# Substitutions in a minibinder against a Bacillaceae DNA-entry nuclease

This site on the DNA-entry nuclease from Bacillaceae mixes exposed aromatic rings and methionines with acidic side chains. A binder has to cover the greasy patches while accommodating carboxylates that are costly to strip of water.

Target sequence: MRIRVDARTDKIVDGYEYDKFNRMRYHPDFHFKQGQKWTEEELEYLCMFFDYDDSRTLSFALGKTETVCQTKALSLKKTKMFEHYRNNHFRKMEG

Starting 94-residue minibinder: HREIFRLIRFFYDILRILKQNLSPETKLEIIEFLVKEFASKHPEFKELIRRLIRFLEEAKNSKDPRKALEDIARESPELYREARRIYRRLRRRQ

Backbone model:
């Protein structure tokens, strides 16, 4: 990507583009895994936290845009795999 | 309780970013955003994460992102474990 809207440190909000629904457009620094395949651990993280709001920080943690994360979570919900990954992650966190 | 679960997620996110193959400057940019967003939404935890906030402020003053990341990487695993201990204690009461 040749063009980057980049505000140094304390100018993060000034350097970023958002769509009409206030979702951050692709930015290589925040969406550093955009286009890469999902790992099992990433799917577990996604399903664990998707329903707890704050899709923007979820997007930053996974390195994929909010749209990609939303699309994936909804797809998994259609196949029952959402609950599989979510329950697996809960069990790991509780030890 | 849901608030402590969000605290665990917050530290987990920082640990995930620290492990990425990204430049120190990019890691610090992402971590600063995560910390500012979390502190804004959860002022009840601001004292708990005050050292992380201080490291980010020092990084801007010293222009040394690598030192800030080293400090964050040293403290974040301990804070993550403490948050998990609190979570387990609360689960046992319920």
């Amino acid at each position: 990507m040749r063009i980057r809207v980049d505000a140094r440190t304390d100018k993060i909000v000034d350097g970023y583009e958002y769509d009409k629904f206030n979702r951050m457009r692709y930015h290589p620094d925040f969406h550093f895994k955009q286009g890469q395949k999902w790992t099992e651990e990433e799917l577990e993280y996604l399903c664990m936290f998707f329903d707890y709001d704050d899709s923007r920080t979820l997007s930053f943690a996974l390195g994929k845009t909010e749209t990609v994360c939303q699309t994936k979570a909804l797809s998994l919900k259609k196949t029952k795999m959402f609950e599989h990954y979510r329950n697996n992650h809960f069990r790991k966190m509780e030890g | 309780h849901r608030e402590i679960f969000r605290l665990i997620r917050f530290f987990y996110d920082i640990l995930r970013i620290l492990k990425q193959n990204l430049s120190p400057e990019t890691k610090l940019e992402i971590i600063e955003f995560l910390v500012k967003e979390f502190a804004s939404k959860h002022p009840e935890f601001k004292e708990l994460i005050r050292r992380l906030i201080r490291f980010l402020e020092e990084a801007k003053n010293s222009k040394d992102p690598r030192k800030a990341l080293e400090d964050i990487a040293r403290e974040s695993p301990e804070l993550y474990r403490e948050a998990r201990r609190i979570y387990r204690r609360l689960r046992r009461r319920q």

Binder helix 1 initially lay against target Tyr45, Phe49 and Met93, helix 2 covered target Phe30 and Phe60, and helix 4 reached the target's C-terminal end. All structures came from models, and their effects on binding were computed rather than measured.

Each variant was made from the reference, the best design up to that point, and compared with it. Residues belong to the binder unless marked as the target's.

## Glutamine in place of Arg6, serine in place of Thr26, valine in place of Glu37

Arg6 grazed target Tyr52, Thr26 rested on target Asp29, and Glu37 sat near the like charge of target Asp54. Predicted affinity decreased. The variant could not be placed reliably on the target, so no contacts explained the loss.

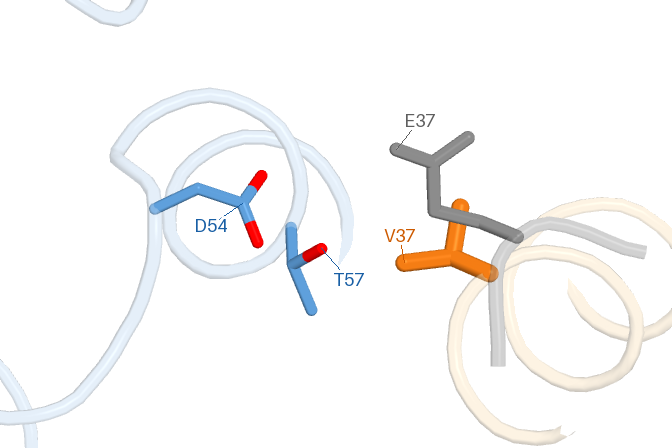
Valine (orange) in place of Glu37 (gray), with target Asp54 and Thr57 (blue). The close-ups each come from a single predicted structure, whose polar contacts are dashed; the description keeps to bonds found in a majority of the models.

## Asparagine in place of Glu29

Glu29, on helix 2, hydrogen-bonded to target Tyr16 and touched target Phe30, close to target Asp29. The substitution was predicted to improve binding, and this variant became the reference. Asparagine kept the hydrogen bond, while Arg6 gained a salt bridge to target Asp51 and Phe33 reached target Tyr16. Relief of charge repulsion may have helped in this background.

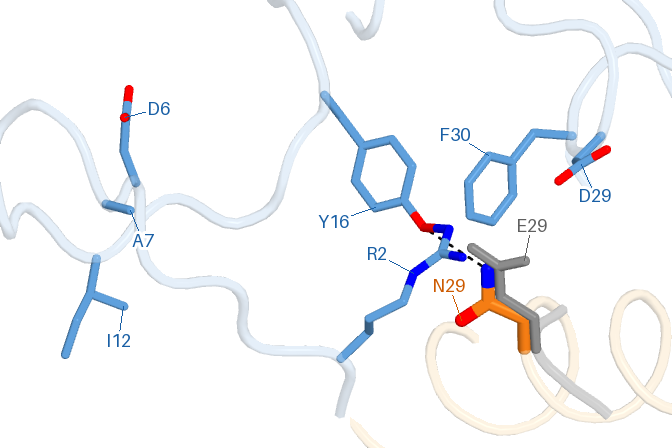
Asparagine in place of Glu29, with target residues including Tyr16, Asp29 and Phe30.

## Aspartate in place of Glu37, serine in place of Arg84, glutamate in place of Arg91

Glu37 touched target Thr57. On helix 4, Arg84 hydrogen-bonded to the backbone of target Lys92 and Met93, and Arg91 paired with target Glu94. Predicted affinity was about unchanged, and the reference stayed. Aspartate kept the threonine contact, but both helix 4 positions disengaged, suggesting that their contacts were dispensable.

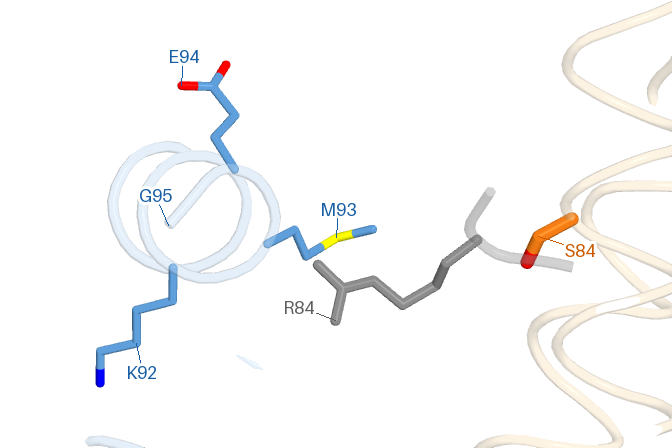
Serine in place of Arg84, with target Lys92 through Gly95.

## Tyrosine in place of Phe5, lysine in place of Leu22 and Arg91

Phe5 lay against target Met48, Phe49 and Met93, loop residue Leu22 against target Phe32, and Arg91 against target Glu94. Together the substitutions were expected to hurt. Tyr5 hydrogen-bonded to the backbone of target Met48 but no longer packed against either methionine. Lys22 kept its contact, whereas Lys91 lost the salt bridge. A hydroxyl may suit the greasy patch poorly, though it was not tested alone.

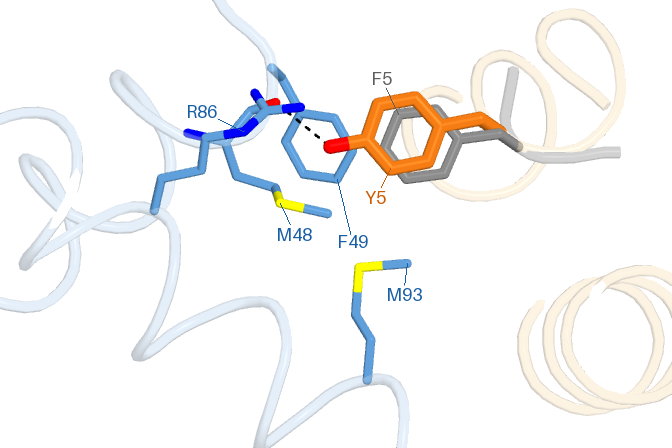
Tyrosine in place of Phe5, with target Met48, Phe49, Arg86 and Met93.

## Arginine in place of Lys36

Lys36, on helix 2, had no lasting contact with the target. The predicted effect was neutral, and the substitution was dropped. Arginine found no partner either, which probably explains the result.

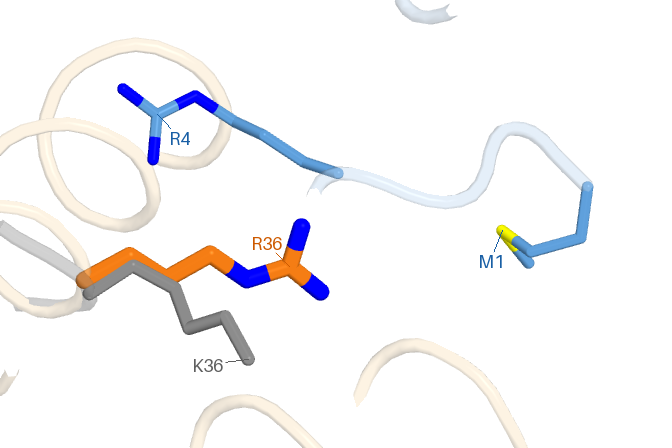
Arginine in place of Lys36, with target Met1 and Arg4.

## Asparagine in place of Glu37

Glu37 leaned on target Thr57, near the carboxylate of target Asp54. The substitution was expected to reduce affinity. Asparagine hydrogen-bonded to target Thr57, but Arg9 traded its own bond there for contacts with target Tyr45 and Asp53. The Arg6 salt bridge and Asn29 hydrogen bond also disappeared. This rearrangement may have outweighed any relief of repulsion.

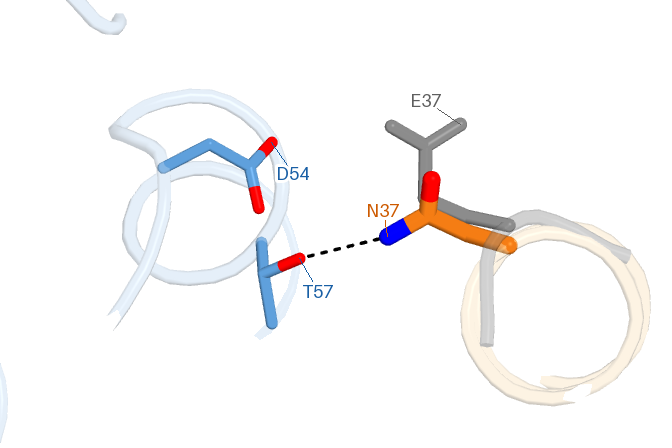
Asparagine in place of Glu37, with target Asp54 and Thr57.

## Glutamate in place of Asp13 and Asn29, phenylalanine in place of Arg16

Asp13 hydrogen-bonded to target Tyr45, and Asn29 to target Tyr16. Arg16 paired with target Glu41 and bonded to the backbone of target Ala61. Predicted affinity decreased sharply, and no dependable binding geometry emerged. Phenylalanine cannot supply arginine's polar bonds, a plausible but unisolated cause.

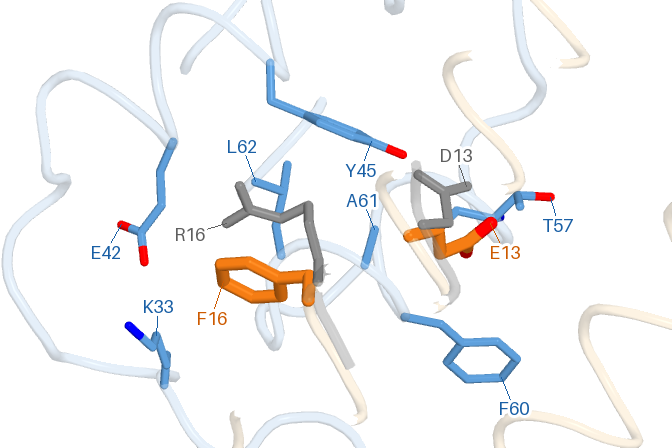
Phenylalanine in place of Arg16 and glutamate in place of Asp13, with target residues including Tyr45 and Ala61.

## Tyrosine in place of Phe10

Phe10, on helix 1, made no persistent target contact. The predicted effect was positive, and tyrosine entered the reference. It had no stable contact either, but the backbones of Tyr12 and Asp13 gained hydrogen bonds to target Tyr45, and Asp13 replaced Arg9 in bonding to target Thr57. The benefit may have come indirectly, through a reseated helix.

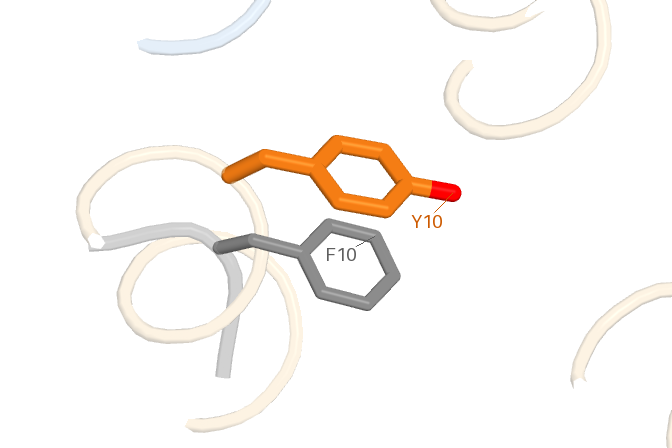
Tyrosine in place of Phe10, with no target residue near enough to draw.

## Arginine in place of Lys41

Lys41, on helix 2, only brushed target Asp54. Predicted affinity held level, so lysine stayed. Arginine formed a salt bridge with that aspartate while Arg91 lost its bridge to target Glu94, possibly an even trade.

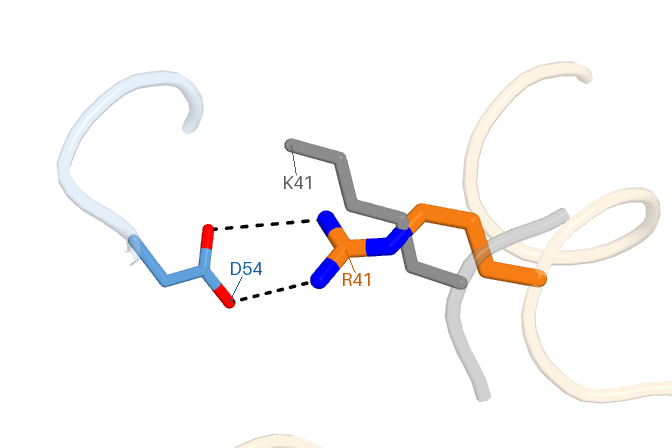
Arginine in place of Lys41, with target Asp54.

## Valine in place of Thr26

Thr26, early in helix 2, made glancing contact with target Asp29. The substitution was expected neither to help nor to hurt, and was not kept. Valine settled against the aspartate and Lys41 paired with target Asp54, gains perhaps offset by lost contacts at Arg84 and Tyr87.

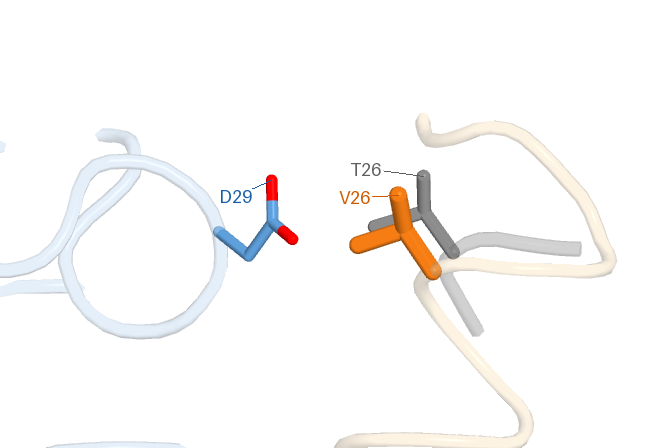
Valine in place of Thr26, with target Asp29.

## Methionine in place of Leu22, valine in place of Ile30, alanine in place of Leu34, phenylalanine in place of Leu90

Between them, Leu22, Ile30 and Leu34 covered target Phe30, Phe32, Thr57 and Phe60; Leu90 had no regular partner. Predicted affinity hardly moved, leaving the reference in place. Met22 kept its contact, Val30 lost target Phe32, Ala34 only skimmed the surface, and Phe90 remained unengaged. This patch seemed to tolerate smaller nonpolar side chains.

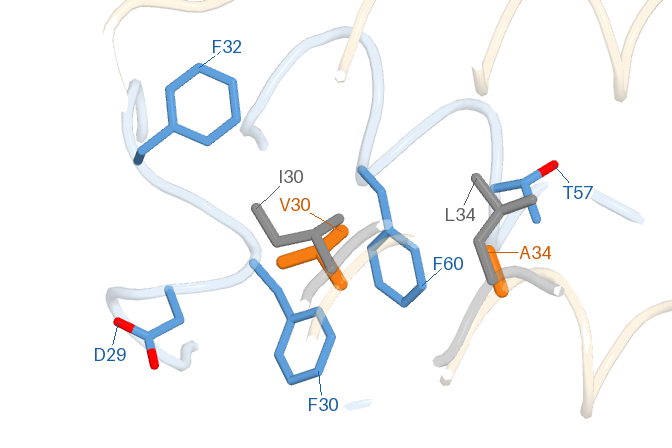
Valine in place of Ile30 and alanine in place of Leu34, with target residues including Phe30, Phe32 and Phe60.

## Leucine in place of Arg9, threonine in place of Asp13, glutamate in place of Asn29

Arg9 bonded to the backbone of target Phe49 and Asp54 and formed a salt bridge with the latter. Asp13 bonded to target Tyr45 and Thr57, while Asn29 no longer had a consistent partner. The predicted effect was neutral, and the set was not adopted. Leu9 met target Tyr45, Phe49 and Thr57, Thr13 met target Thr57, Phe60 and Ala61, and Glu29 bonded to target Tyr16. New packing apparently made up for lost polar bonds.

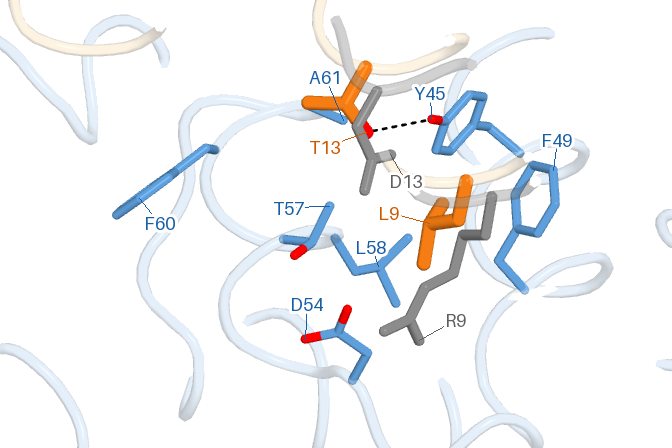
Leucine in place of Arg9 and threonine in place of Asp13, with target residues including Tyr45, Phe49 and Thr57.

## Leucine in place of Arg9 and Tyr12, threonine in place of Asp13, glutamate in place of Asn29

This variant repeated the previous substitutions and also replaced Tyr12, which lay against target Tyr45, Phe49 and Met93. Predicted affinity increased, and all four entered the reference. Leu12 touched target Phe49, and Leu9 lay against target Phe49, Tyr52 and Asp53. Thr13 and Glu29 sat much as in the previous variant. Only Leu12 distinguished the two, so it accounted for the gain in this background, perhaps because a smaller side chain let helix 1 fit the aromatic surface better.

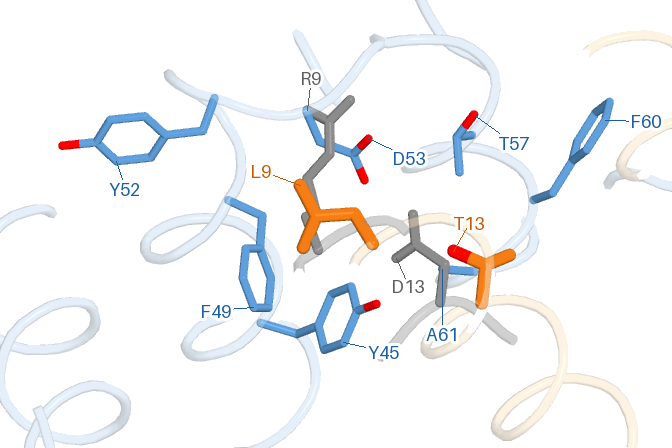
Threonine in place of Asp13 and leucine in place of Arg9, with target residues including Phe49, Tyr52 and Phe60.

## Isoleucine in place of Phe5

Phe5 now touched only target Tyr52. Predicted affinity remained similar, and the reference stood. Isoleucine added target Phe49, and Arg2 bonded to the backbone of target Asp51; the contacts did not explain the lack of gain.

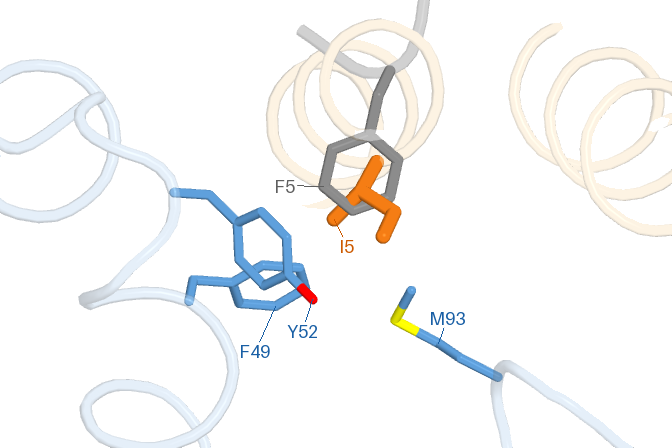
Isoleucine in place of Phe5, with target Phe49, Tyr52 and Met93.

## Isoleucine in place of Phe5 and Leu34, arginine in place of Lys41

Phe5 touched target Tyr52, Leu34 covered target Thr57 and Phe60, and Lys41 paired with target Asp54. The combination was expected to enhance affinity and became the reference. Ile5 nestled against target Met48, Phe49 and Tyr52, Ile34 kept only target Thr57, and Arg41 hydrogen-bonded to the backbone of target Asp53. Ile5 and Arg41 had each been neutral alone, the latter in an earlier reference, so either Ile34 or a joint effect could have been responsible.

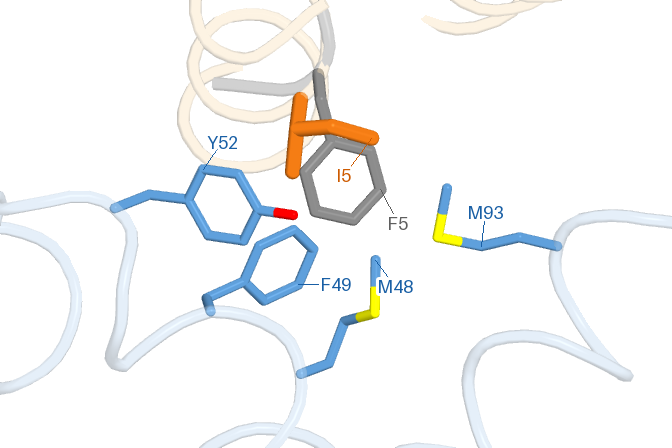
Isoleucine in place of Phe5, with the old binder overlaid on the new pose beside target Met48, Phe49, Tyr52 and Met93.

## Methionine in place of Arg41

Arg41 hydrogen-bonded to the backbone of target Asp53. The substitution was predicted to impair binding severely. Methionine held no target contact, suggesting that this acidic loop favored a positively charged hydrogen-bond donor.

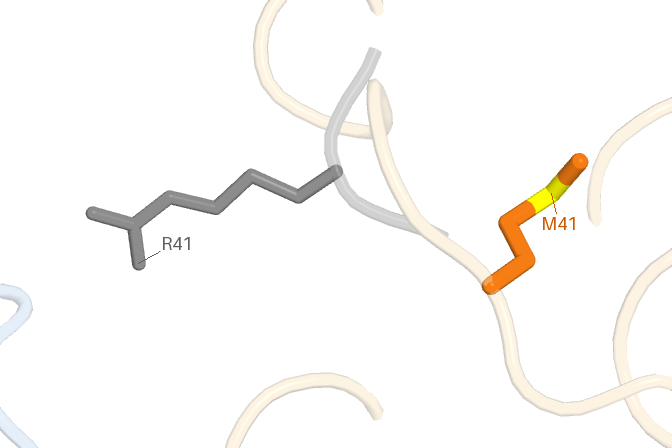
Methionine in place of Arg41, with the old binder overlaid on the new pose and no target residue near enough to draw.

## Lysine in place of Arg6 and Arg84, proline in place of Phe33, glutamine in place of Arg41

Arg6, Arg41 and Arg84 bonded to the backbone of target Tyr52, Asp53 and Met93, respectively. Phe33 sat among target Tyr16, Met24, Phe30 and Phe60. The predicted effect was strongly negative. Both lysines still reached their partners, but Pro33 and Gln41 did not. Proline removed an aromatic anchor and may have distorted helix 2, although losing Arg41 might have sufficed.

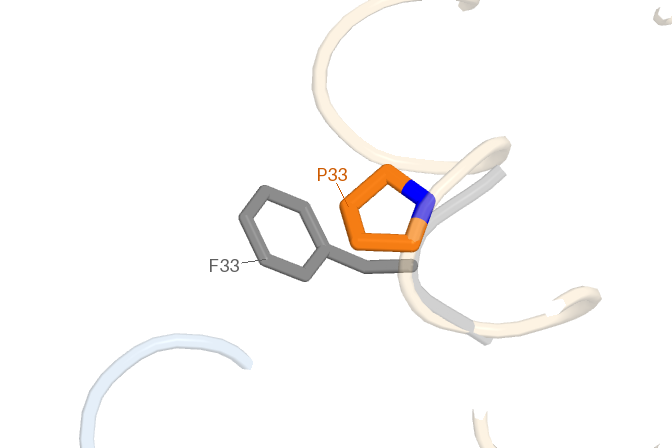
Proline in place of Phe33, with the old binder overlaid on the new pose and no target residue near enough to draw.

## The best design

The best design was the reference carrying Ile5, Leu9, Tyr10, Leu12, Thr13, Ile34 and Arg41, with position 29 back at its original glutamate. Its predicted binding was far better than the starting design's, and its interface was modelled with confidence.

Final sequence: HREIIRLILYFLTILRILKQNLSPETKLEIIEFIVKEFASRHPEFKELIRRLIRFLEEAKNSKDPRKALEDIARESPELYREARRIYRRLRRRQ

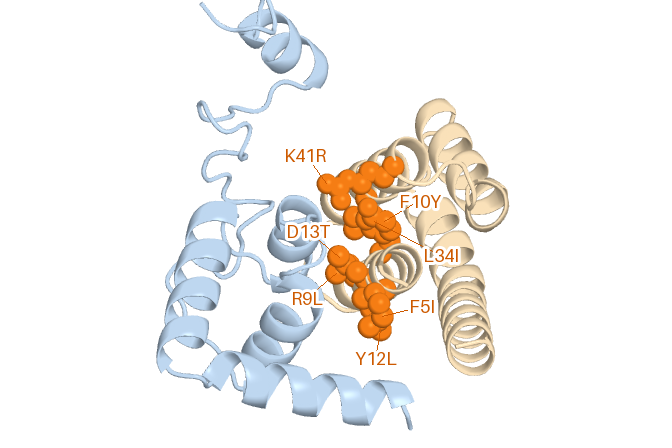
The whole complex, with the target pale blue, the binder pale orange and side chains that differ from the start as orange spheres.

## What the predictions favored

On helix 1, the predictions favored aliphatic side chains at positions 5, 9 and 12 around target Phe49, with threonine at 13 beside target Tyr45 and Thr57, all adopted in combinations. Tyrosine was preferred at 10 and ultimately hydrogen-bonded to target Asp54. On helix 2, the best design kept aromatic Phe33 in the target's ring cluster, flanked by nonpolar residues at 30 and 34 whose size seemed less critical. Arginines at 16 and 41 met target Glu41 and the acidic loop around target Asp53.

The predictions argued against uncharged residues at 41 and against removing the acid at 37, despite its like-charged neighbor. Tyrosine at 5, phenylalanine at 16 and proline at 33 also looked unfavorable, though each was tried only alongside other substitutions.